# Designing a minibinder against a bacterial NifU-like protein

The target was a bacterial NifU-like protein: MQDLTDLYQSVILDHNRRPRNRGKLPTANRVAHGENPSCGDQCTVYLRLDGDRIGDISFDGSGCAISQASASLMTLNLKGKTAPEAEAIYADVHHLVTTGKVDENNLSDLAALAGVHQFPARIKCATLGWHAALNALKGDPITATTETHKD

The starting design was a 70-residue helical minibinder: PSKQQRAEWRFLEQDHEAWLEVKRRRARELGLDPDDPENVRRARLTKADYAEFQRREAELYAQLEARLAQ

This is the structural model for those sequences.
């Protein structure tokens, strides 16, 4: 059976060239920052949690094409989701980037990340924005920011 | 794998190496050992450093496009 990594690399290039939801989110009530311990990619995720759902989400940062494209894809897939739904999506993404196996029942645009499994050193590039998003959702106060007021 | 797919993956590898090279250069300019991954990770890029990475990335895109046009 043919590896789907051959089908999705151009999606990574597209999301790196034209990132979706890049920039600060003025309405964010949750923010988290992440750094890749190997190469120093940086990602900040801004999100607005409306009740139990992500009403809006963005990212900013600097890094290699895989980290930027994965963060772009992350914002598209997490908008409208609850924290448990976001965790489930990430579990699928983690499985995808570590094994290359695509579940045909979900992850249509996220399948673009399947090729990462061939390069284990790049897995942290692909997961960086996702970890930052999940940290933003876990409800620890925005410890690094007093600049965004929820009142 | 197709010619396009191999060229695109080579781009992704070259892009990562360009990013690391810019980070290592910054670490050296700060007087830090660039072979230590922690120093590379902590080296904060200046605006000029990031612009240099972006220029290298644009060159890699141009090279990819030229290869695929053959």
């Amino acid at each position: 059976m043919q590896d789907l990594t051959d089908l999705y690399q151009s999606v990574i290039l597209d999301h790196n060239r034209r990132p979706r939801n890049r920039g600060k989110l003025p309405t964010a009530n949750r923010v988290a920052h992440g750094e890749n311990p190997s190469c120093g990619d940086q990602c900040t995720v801004y999100l607005r949690l409306d009740g139990d759902r992500i009403g809006d989400i963005s990212f900013d940062g600097s890094g290699c094409a895989i980290s930027q494209a994965s963060a772009s894809l992350m914002t598209l897939n997490l908008k409208g989701k609850t924290a448990p739904e976001a965790e489930a999506i990430y579990a699928d993404v983690h499985h995808l980037v570590t094994t290359g196996k695509v579940d045909e029942n979900n992850l249509s645009d996220l399948a673009a990340l399947a090729g990462v499994h061939q390069f284990p050193a790049r897995i942290k590039c692909a997961t960086l924005g996702w970890h930052a998003a999940l940290n933003a959702l876990k409800g620890d106060p925005i410890t690094a920011t007093t600049e965004t007021h929820k009142d | 794998p197709s010619k396009q797919q191999r060229a695109e993956w080579r781009f992704l590898e070259q892009d990562h190496e360009a990013w690391l090279e810019v980070k290592r250069r910054r670490a050296r300019e700060l007087g830090l050992d660039p072979d230590d991954p922690e120093n590379v990770r902590r080296a904060r890029l200046t605006k000029a450093d990031y612009a240099e990475f972006q220029r290298r990335e644009a060159e890699l895109y141009a090279q990819l496009e030229a290869r695929l046009a053959q």

The site ran from the target's helical residues Q9, I12, L13, N16 and R17, past A65, I66, F119 and R122, to the loop and strand around C39. Binder helix 1 lay across it, with helix 2 near target E35 and helix 3 beside target N16 and R17.

All structures and outcomes here are unverified predictions from a model, not measurements. Each step added mutations to the template, meaning the best design up to that point.

## 1. Q5K, L20I and A27V

Carrying Q5K, L20I and A27V, the binder was predicted to interact more weakly than the template. Within helix 1, Q5 had rested against target D6, L20 had met target C39, and A27 had made no steady contact. The variant could not be placed reliably, leaving the cause open.

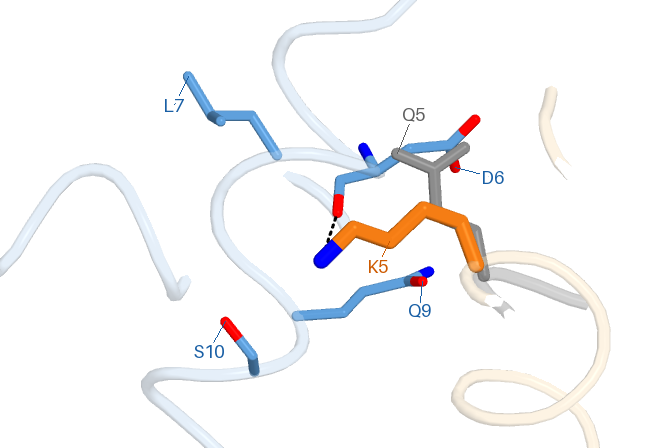
Q5K near target D6, Q9 and S10, with the old side chain gray, the new one orange and target residues blue. Dashes in these pictures mark polar contacts in a single prediction; the text goes by what most predictions agree on, which may be fewer bonds.

## 2. L20I and A27V

L20I with A27V left predicted binding about as strong as before. Isoleucine kept the hydrophobic contact with target C39, V27 stayed off the interface, and binder W19 added a contact with target C64. By comparison, Q5K probably caused the loss in step 1. The template was unchanged.

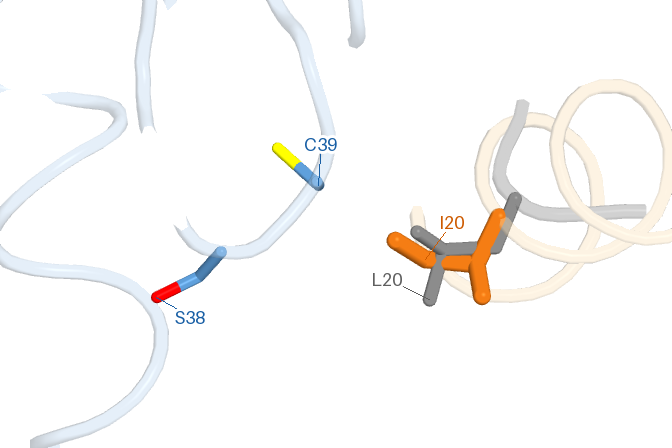
L20I beside target S38 and C39.

## 3. E13Q

For complex formation, E13Q made no clear predicted difference. The helix 1 glutamate had leaned against target F119, whereas glutamine made no steady contact. Both the charge and that contact seemed dispensable, and the mutation was not kept.

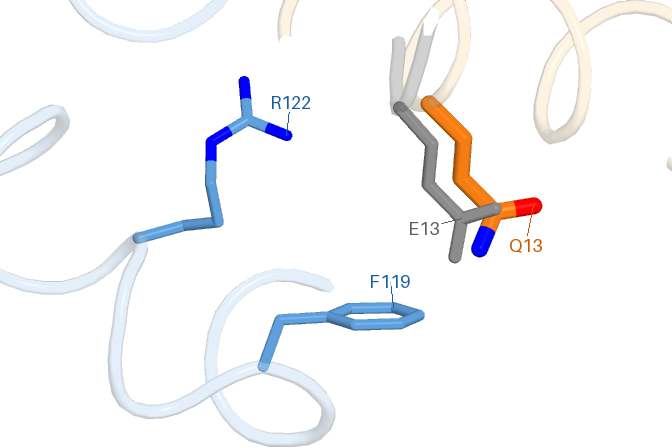
E13Q near target F119 and R122.

## 4. L20I, R24K and Q54K

Predicted affinity after L20I, R24K and Q54K improved, and this variant became the template. I20 again met target C39, and position 24 remained off the interface. K54 in helix 3 grazed target N16, which Q54 had not, while binder R41 lost its packing against target E35 but kept their salt bridge. These small shifts did not explain the gain or single out a mutation.

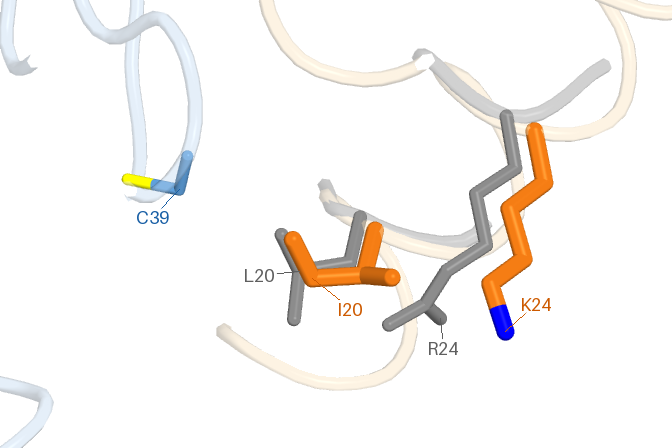
L20I and R24K, shown with target C39.

## 5. E8D, R41F and L64I

With E8D, R41F and L64I, the modelled interaction was far weaker than the template's. E8 in helix 1 had lain against target Q9 and L13, and L64 in helix 3 had brushed the same leucine. R41 in helix 2 had touched target P37 and paired with target E35, a salt bridge phenylalanine cannot make. No dependable pose emerged, and any of the three could have contributed.

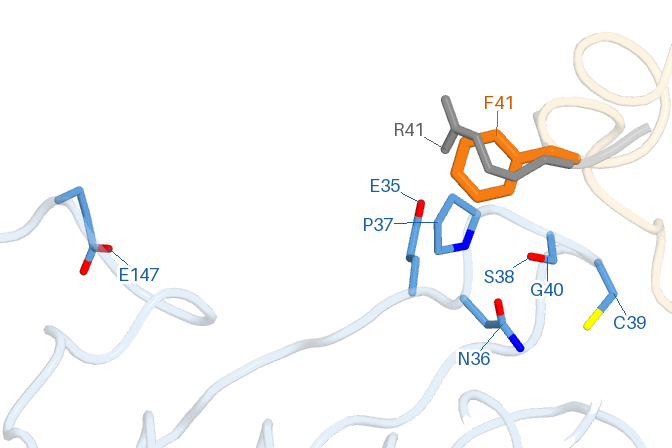
R41F beside the target segment from E35 to G40.

## 6. D15K and Y61L

The predicted effect of D15K and Y61L was much weaker binding. D15 in helix 1 had hydrogen-bonded to the backbone of target A65. Y61 in helix 3 had lain against target L13 and R17, hydrogen-bonding to N16 and the L13 backbone. The variant's placement was uncertain, but lysine reverses the charge and leucine lacks both ring and hydroxyl, so either could have hurt.

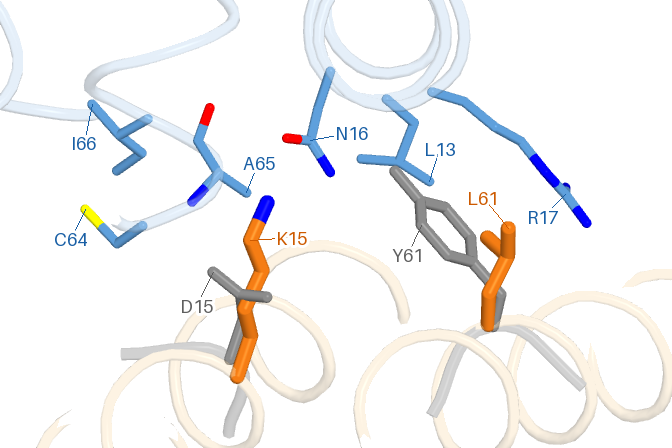
Y61L and D15K laid onto the template's pose, near target L13, N16, R17 and A65.

## 7. L12G, R41K and E57N

L12G, R41K and E57N brought a large predicted loss in complex formation, with no reliable pose. Binder L12 had covered target I12 and L13, R41 had paired with target E35, and E57 in helix 3 had hydrogen-bonded to target N16. Glycine removes hydrophobic surface and destabilizes helices, while the other replacements shorten polar side chains. Their effects could not be separated here.

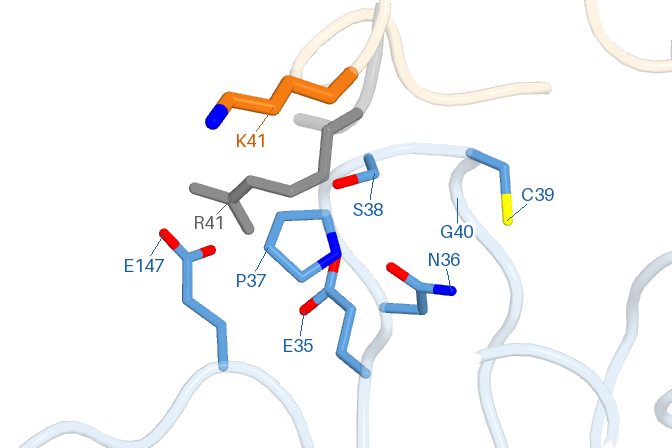
R41K near target E35, P37 and G40.

## 8. Y61F

Computed affinity after Y61F was reduced, and the binder no longer docked convincingly. Phenylalanine keeps the ring but lacks the hydroxyl, which suggested that the tyrosine's hydrogen bonds to target N16 and the L13 backbone mattered beyond its packing.

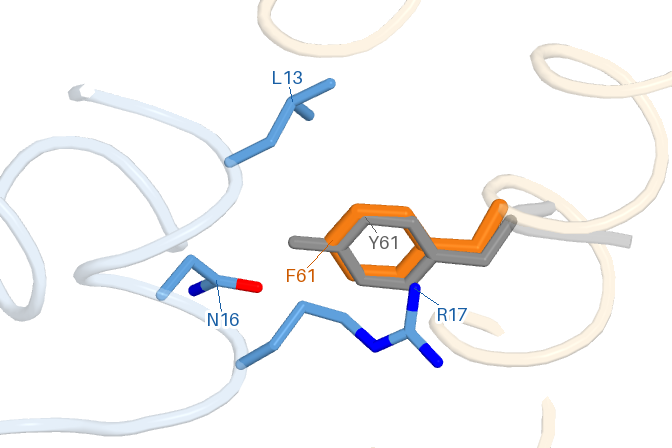
Y61F beside target L13, N16 and R17.

## 9. D15M, Y50V and E65R

Carrying D15M, Y50V and E65R, the binder was expected to hold the target far more weakly. Methionine is a poor substitute for the aspartate that bonded to target A65. In helix 3, valine shrank the side chain touching target S62, and arginine reversed the charge paired with target R17. Without a trustworthy pose, these remained candidate causes.

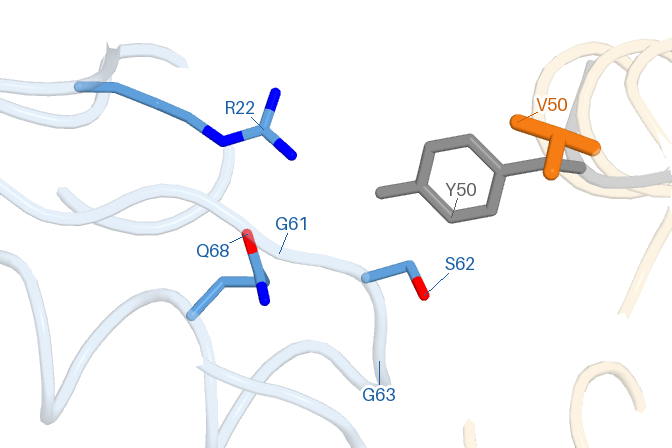
Y50V laid onto the template's pose, near target R22, S62 and G63.

## 10. K23F, Y61L and E65N

K23F, Y61L and E65N together were predicted to weaken binding a great deal, and the model found no convincing arrangement. K23 in helix 1 had only skimmed target C39 and G40. The other mutations removed the tyrosine's hydrogen bonds and the charge facing target R17, plausibly loosening helix 3, though the new phenylalanine could not be excluded as a cause.

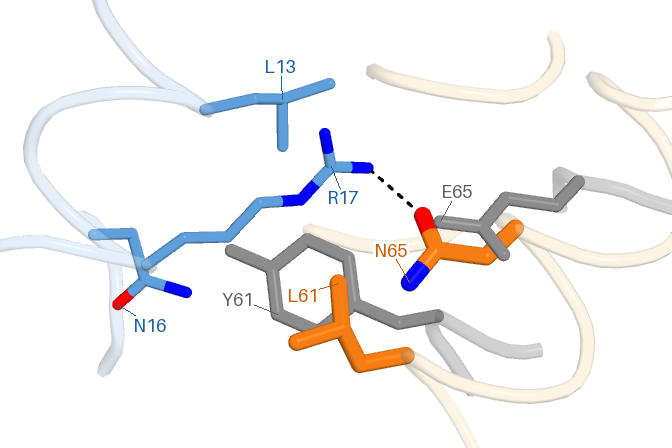
Y61L and E65N near target L13, N16 and R17.

## 11. R41Q, R44Q and E57V

The predicted consequence of R41Q, R44Q and E57V was a large loss, with the binder's position unresolved. Binder R44, in a loop, had lightly touched target Q42. The glutamines removed positive charge near target E35, and valine could not reproduce the hydrogen bond from binder E57 to target N16. Either change could have mattered.

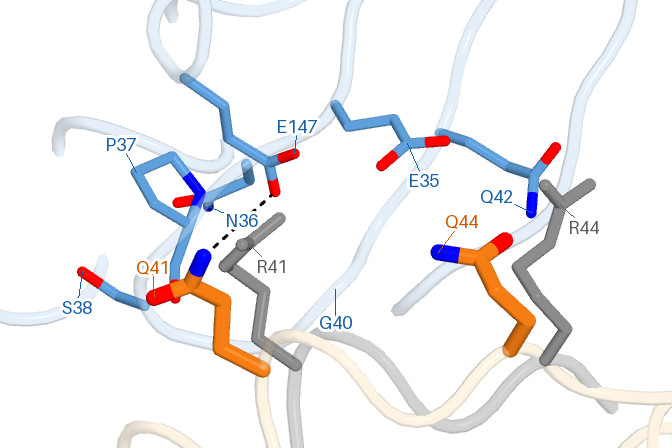
R41Q and R44Q near target E35, P37 and Q42.

## 12. E65R

Predicted affinity after E65R alone fell. The salt bridge to target R17 gave way to two positive side chains close together, so repulsion replacing attraction was the probable reason.

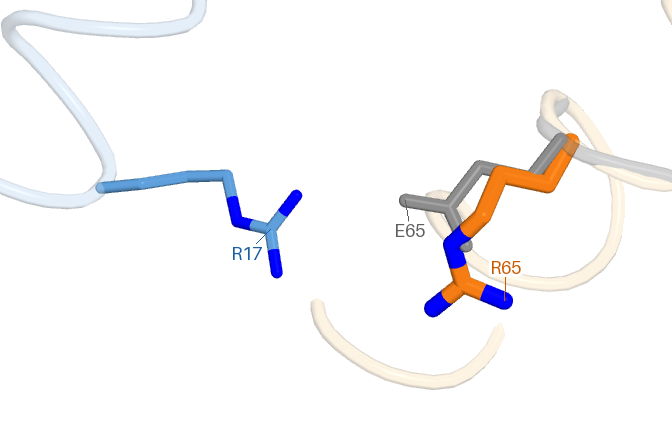
E65R facing target R17.

## 13. E57R

With E57R, the computed interaction was weaker than the template's. Arginine gave up the hydrogen bond to target N16 and reached the backbone of target G63 instead, while binder R41 gained contact with target G40. The new contacts apparently did not compensate for losing the glutamate.

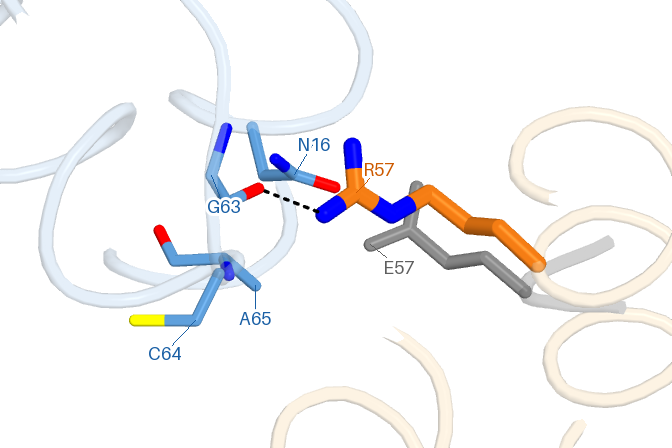
E57R near target N16, G63 and A65.

## 14. R41K and L64F

R41K with L64F was expected to strengthen binding, and both were carried forward. K41 lay against target P37 and G40 without the salt bridge to E35, which binder R44 made in this new template. F64 settled against target L13, where leucine had made only a glancing contact. Binder Q4 also took over from E8 in touching target Q9. Better burial of target L13 was a plausible reason, but neither mutation was tested alone.

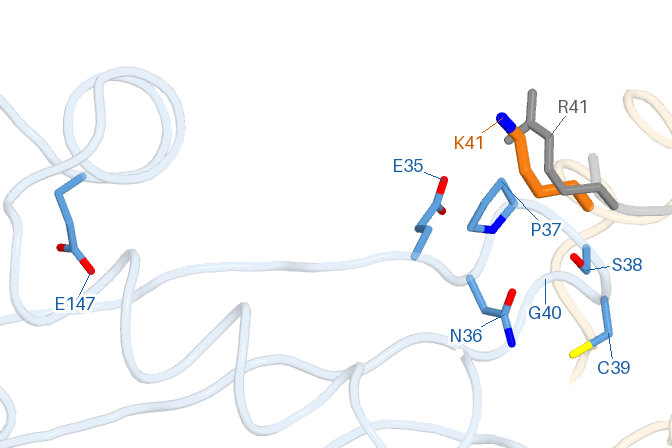
R41K beside target E35, P37 and G40.

## 15. F11I and W19A

For the complex, F11I and W19A meant a large predicted loss and no credible pose. In helix 1, F11 had covered target L13. W19 had lain across target C39, S62 and G63, hydrogen-bonding to D41 and the C39 backbone. Alanine can supply neither that surface nor those side-chain bonds, making it the likelier cause, although it was not isolated.

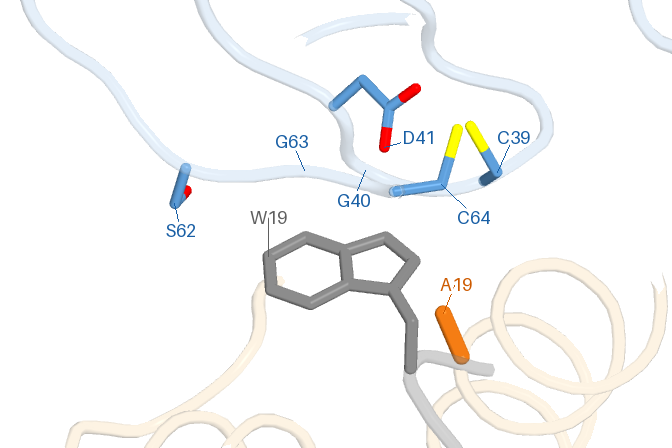
W19A near target C39, D41, S62 and G63.

## 16. E8D and R44K

Modelled affinity after E8D and R44K dropped sharply, and the binder shifted on the target. E8 had touched target L13 and hydrogen-bonded to the S10 backbone, whereas the shorter D8 sat against target T5, near the like-charged D6. K44 made no steady contact, losing the salt bridge to target E35 and a hydrogen bond to Q42. Binder L12 also left target L13, and Q4 left target Q9 and S10. Both mutations kept their charge, suggesting that reach and geometry mattered.

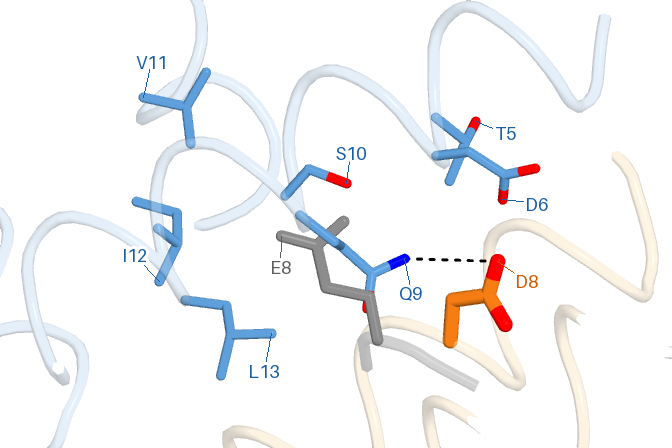
E8D near target T5, D6, S10 and L13.

## 17. E57N

Carrying E57N alone, the binder was predicted to interact far more weakly and could not be positioned with confidence. Asparagine can form hydrogen bonds, but it is shorter than glutamate and uncharged. Together with the arginine and valine variants, this suggested that target N16 was best met by a carboxylate with glutamate's reach.

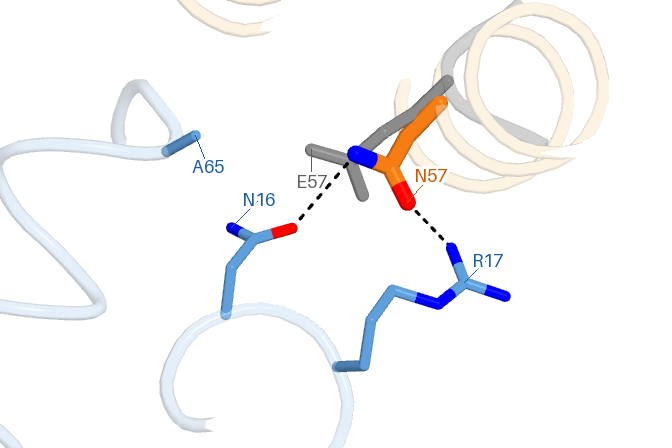
E57N near target N16, R17 and A65.

## 18. Y50E

The predicted effect of Y50E was stronger binding, and the mutation was kept. Tyrosine had rested against target S62, which glutamate only grazed. Binder K54 came close to the like-charged target R22, and binder Q4 lost its contacts with target Q9 and S10. The contacts did not explain the gain. The added negative charge may have eased repulsion near target R22, but no salt bridge appeared.

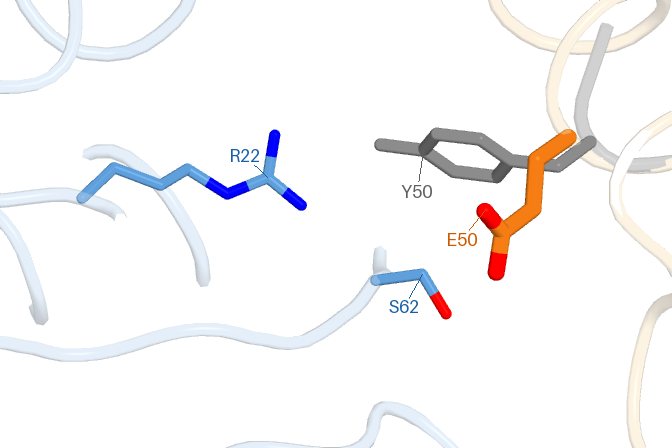
Y50E near target R22 and S62.

## What the predictions favor at this site

The best design came from step 18 and carried L20I, R24K, R41K, Y50E, Q54K and L64F: PSKQQRAEWRFLEQDHEAWIEVKKRRARELGLDPDDPENVKRARLTKADEAEFKRREAELYAQFEARLAQ

Its interface was modelled with confidence, and its predicted binding was far better than that of the starting design.

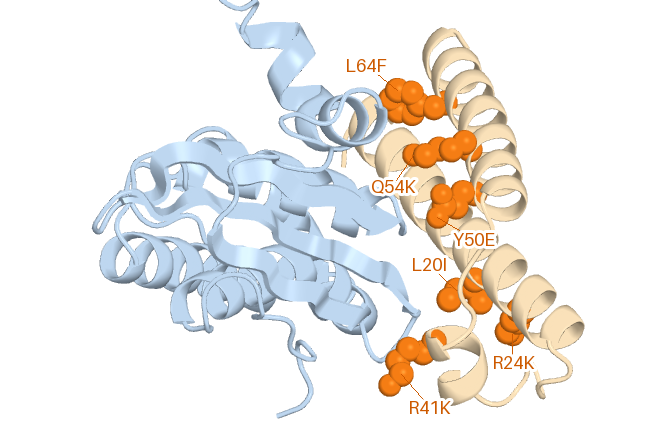
The final complex, with the target pale blue, the binder pale orange and side chains that differ from the start as orange spheres.

The predictions favored hydrophobic cover for target I12, L13 and I66, supplied by binder W9, F11, L12 and F64, with W9 also reaching target F119. Around target C39, they favored binder W19, which combined a broad ring with hydrogen bonding, and either leucine or isoleucine at position 20. Binder H16 also lay against target C39 and R122, but neither it nor W9 was varied.

The clearest single-mutation evidence concerned helix 3: glutamate at 57 for target N16, tyrosine at 61 for N16 and the L13 backbone, and glutamate at 65 for R17. Glutamate was also preferred to tyrosine at 50, for less certain reasons. Combined mutations gave weaker support for keeping binder E8 near target L13, D15 against the target A65 backbone, and R44 opposite target E35. Lysine served at 41 alongside F64, and position 13 tolerated glutamine.

The predictions argued against arginine at binder positions 57 or 65, removing the Y61 hydroxyl and, from combined mutations only, stripping the side chains of L12 or W19. Even conservative swaps such as E57N and Y61F were predicted to cost affinity where a specific hydrogen bond was involved.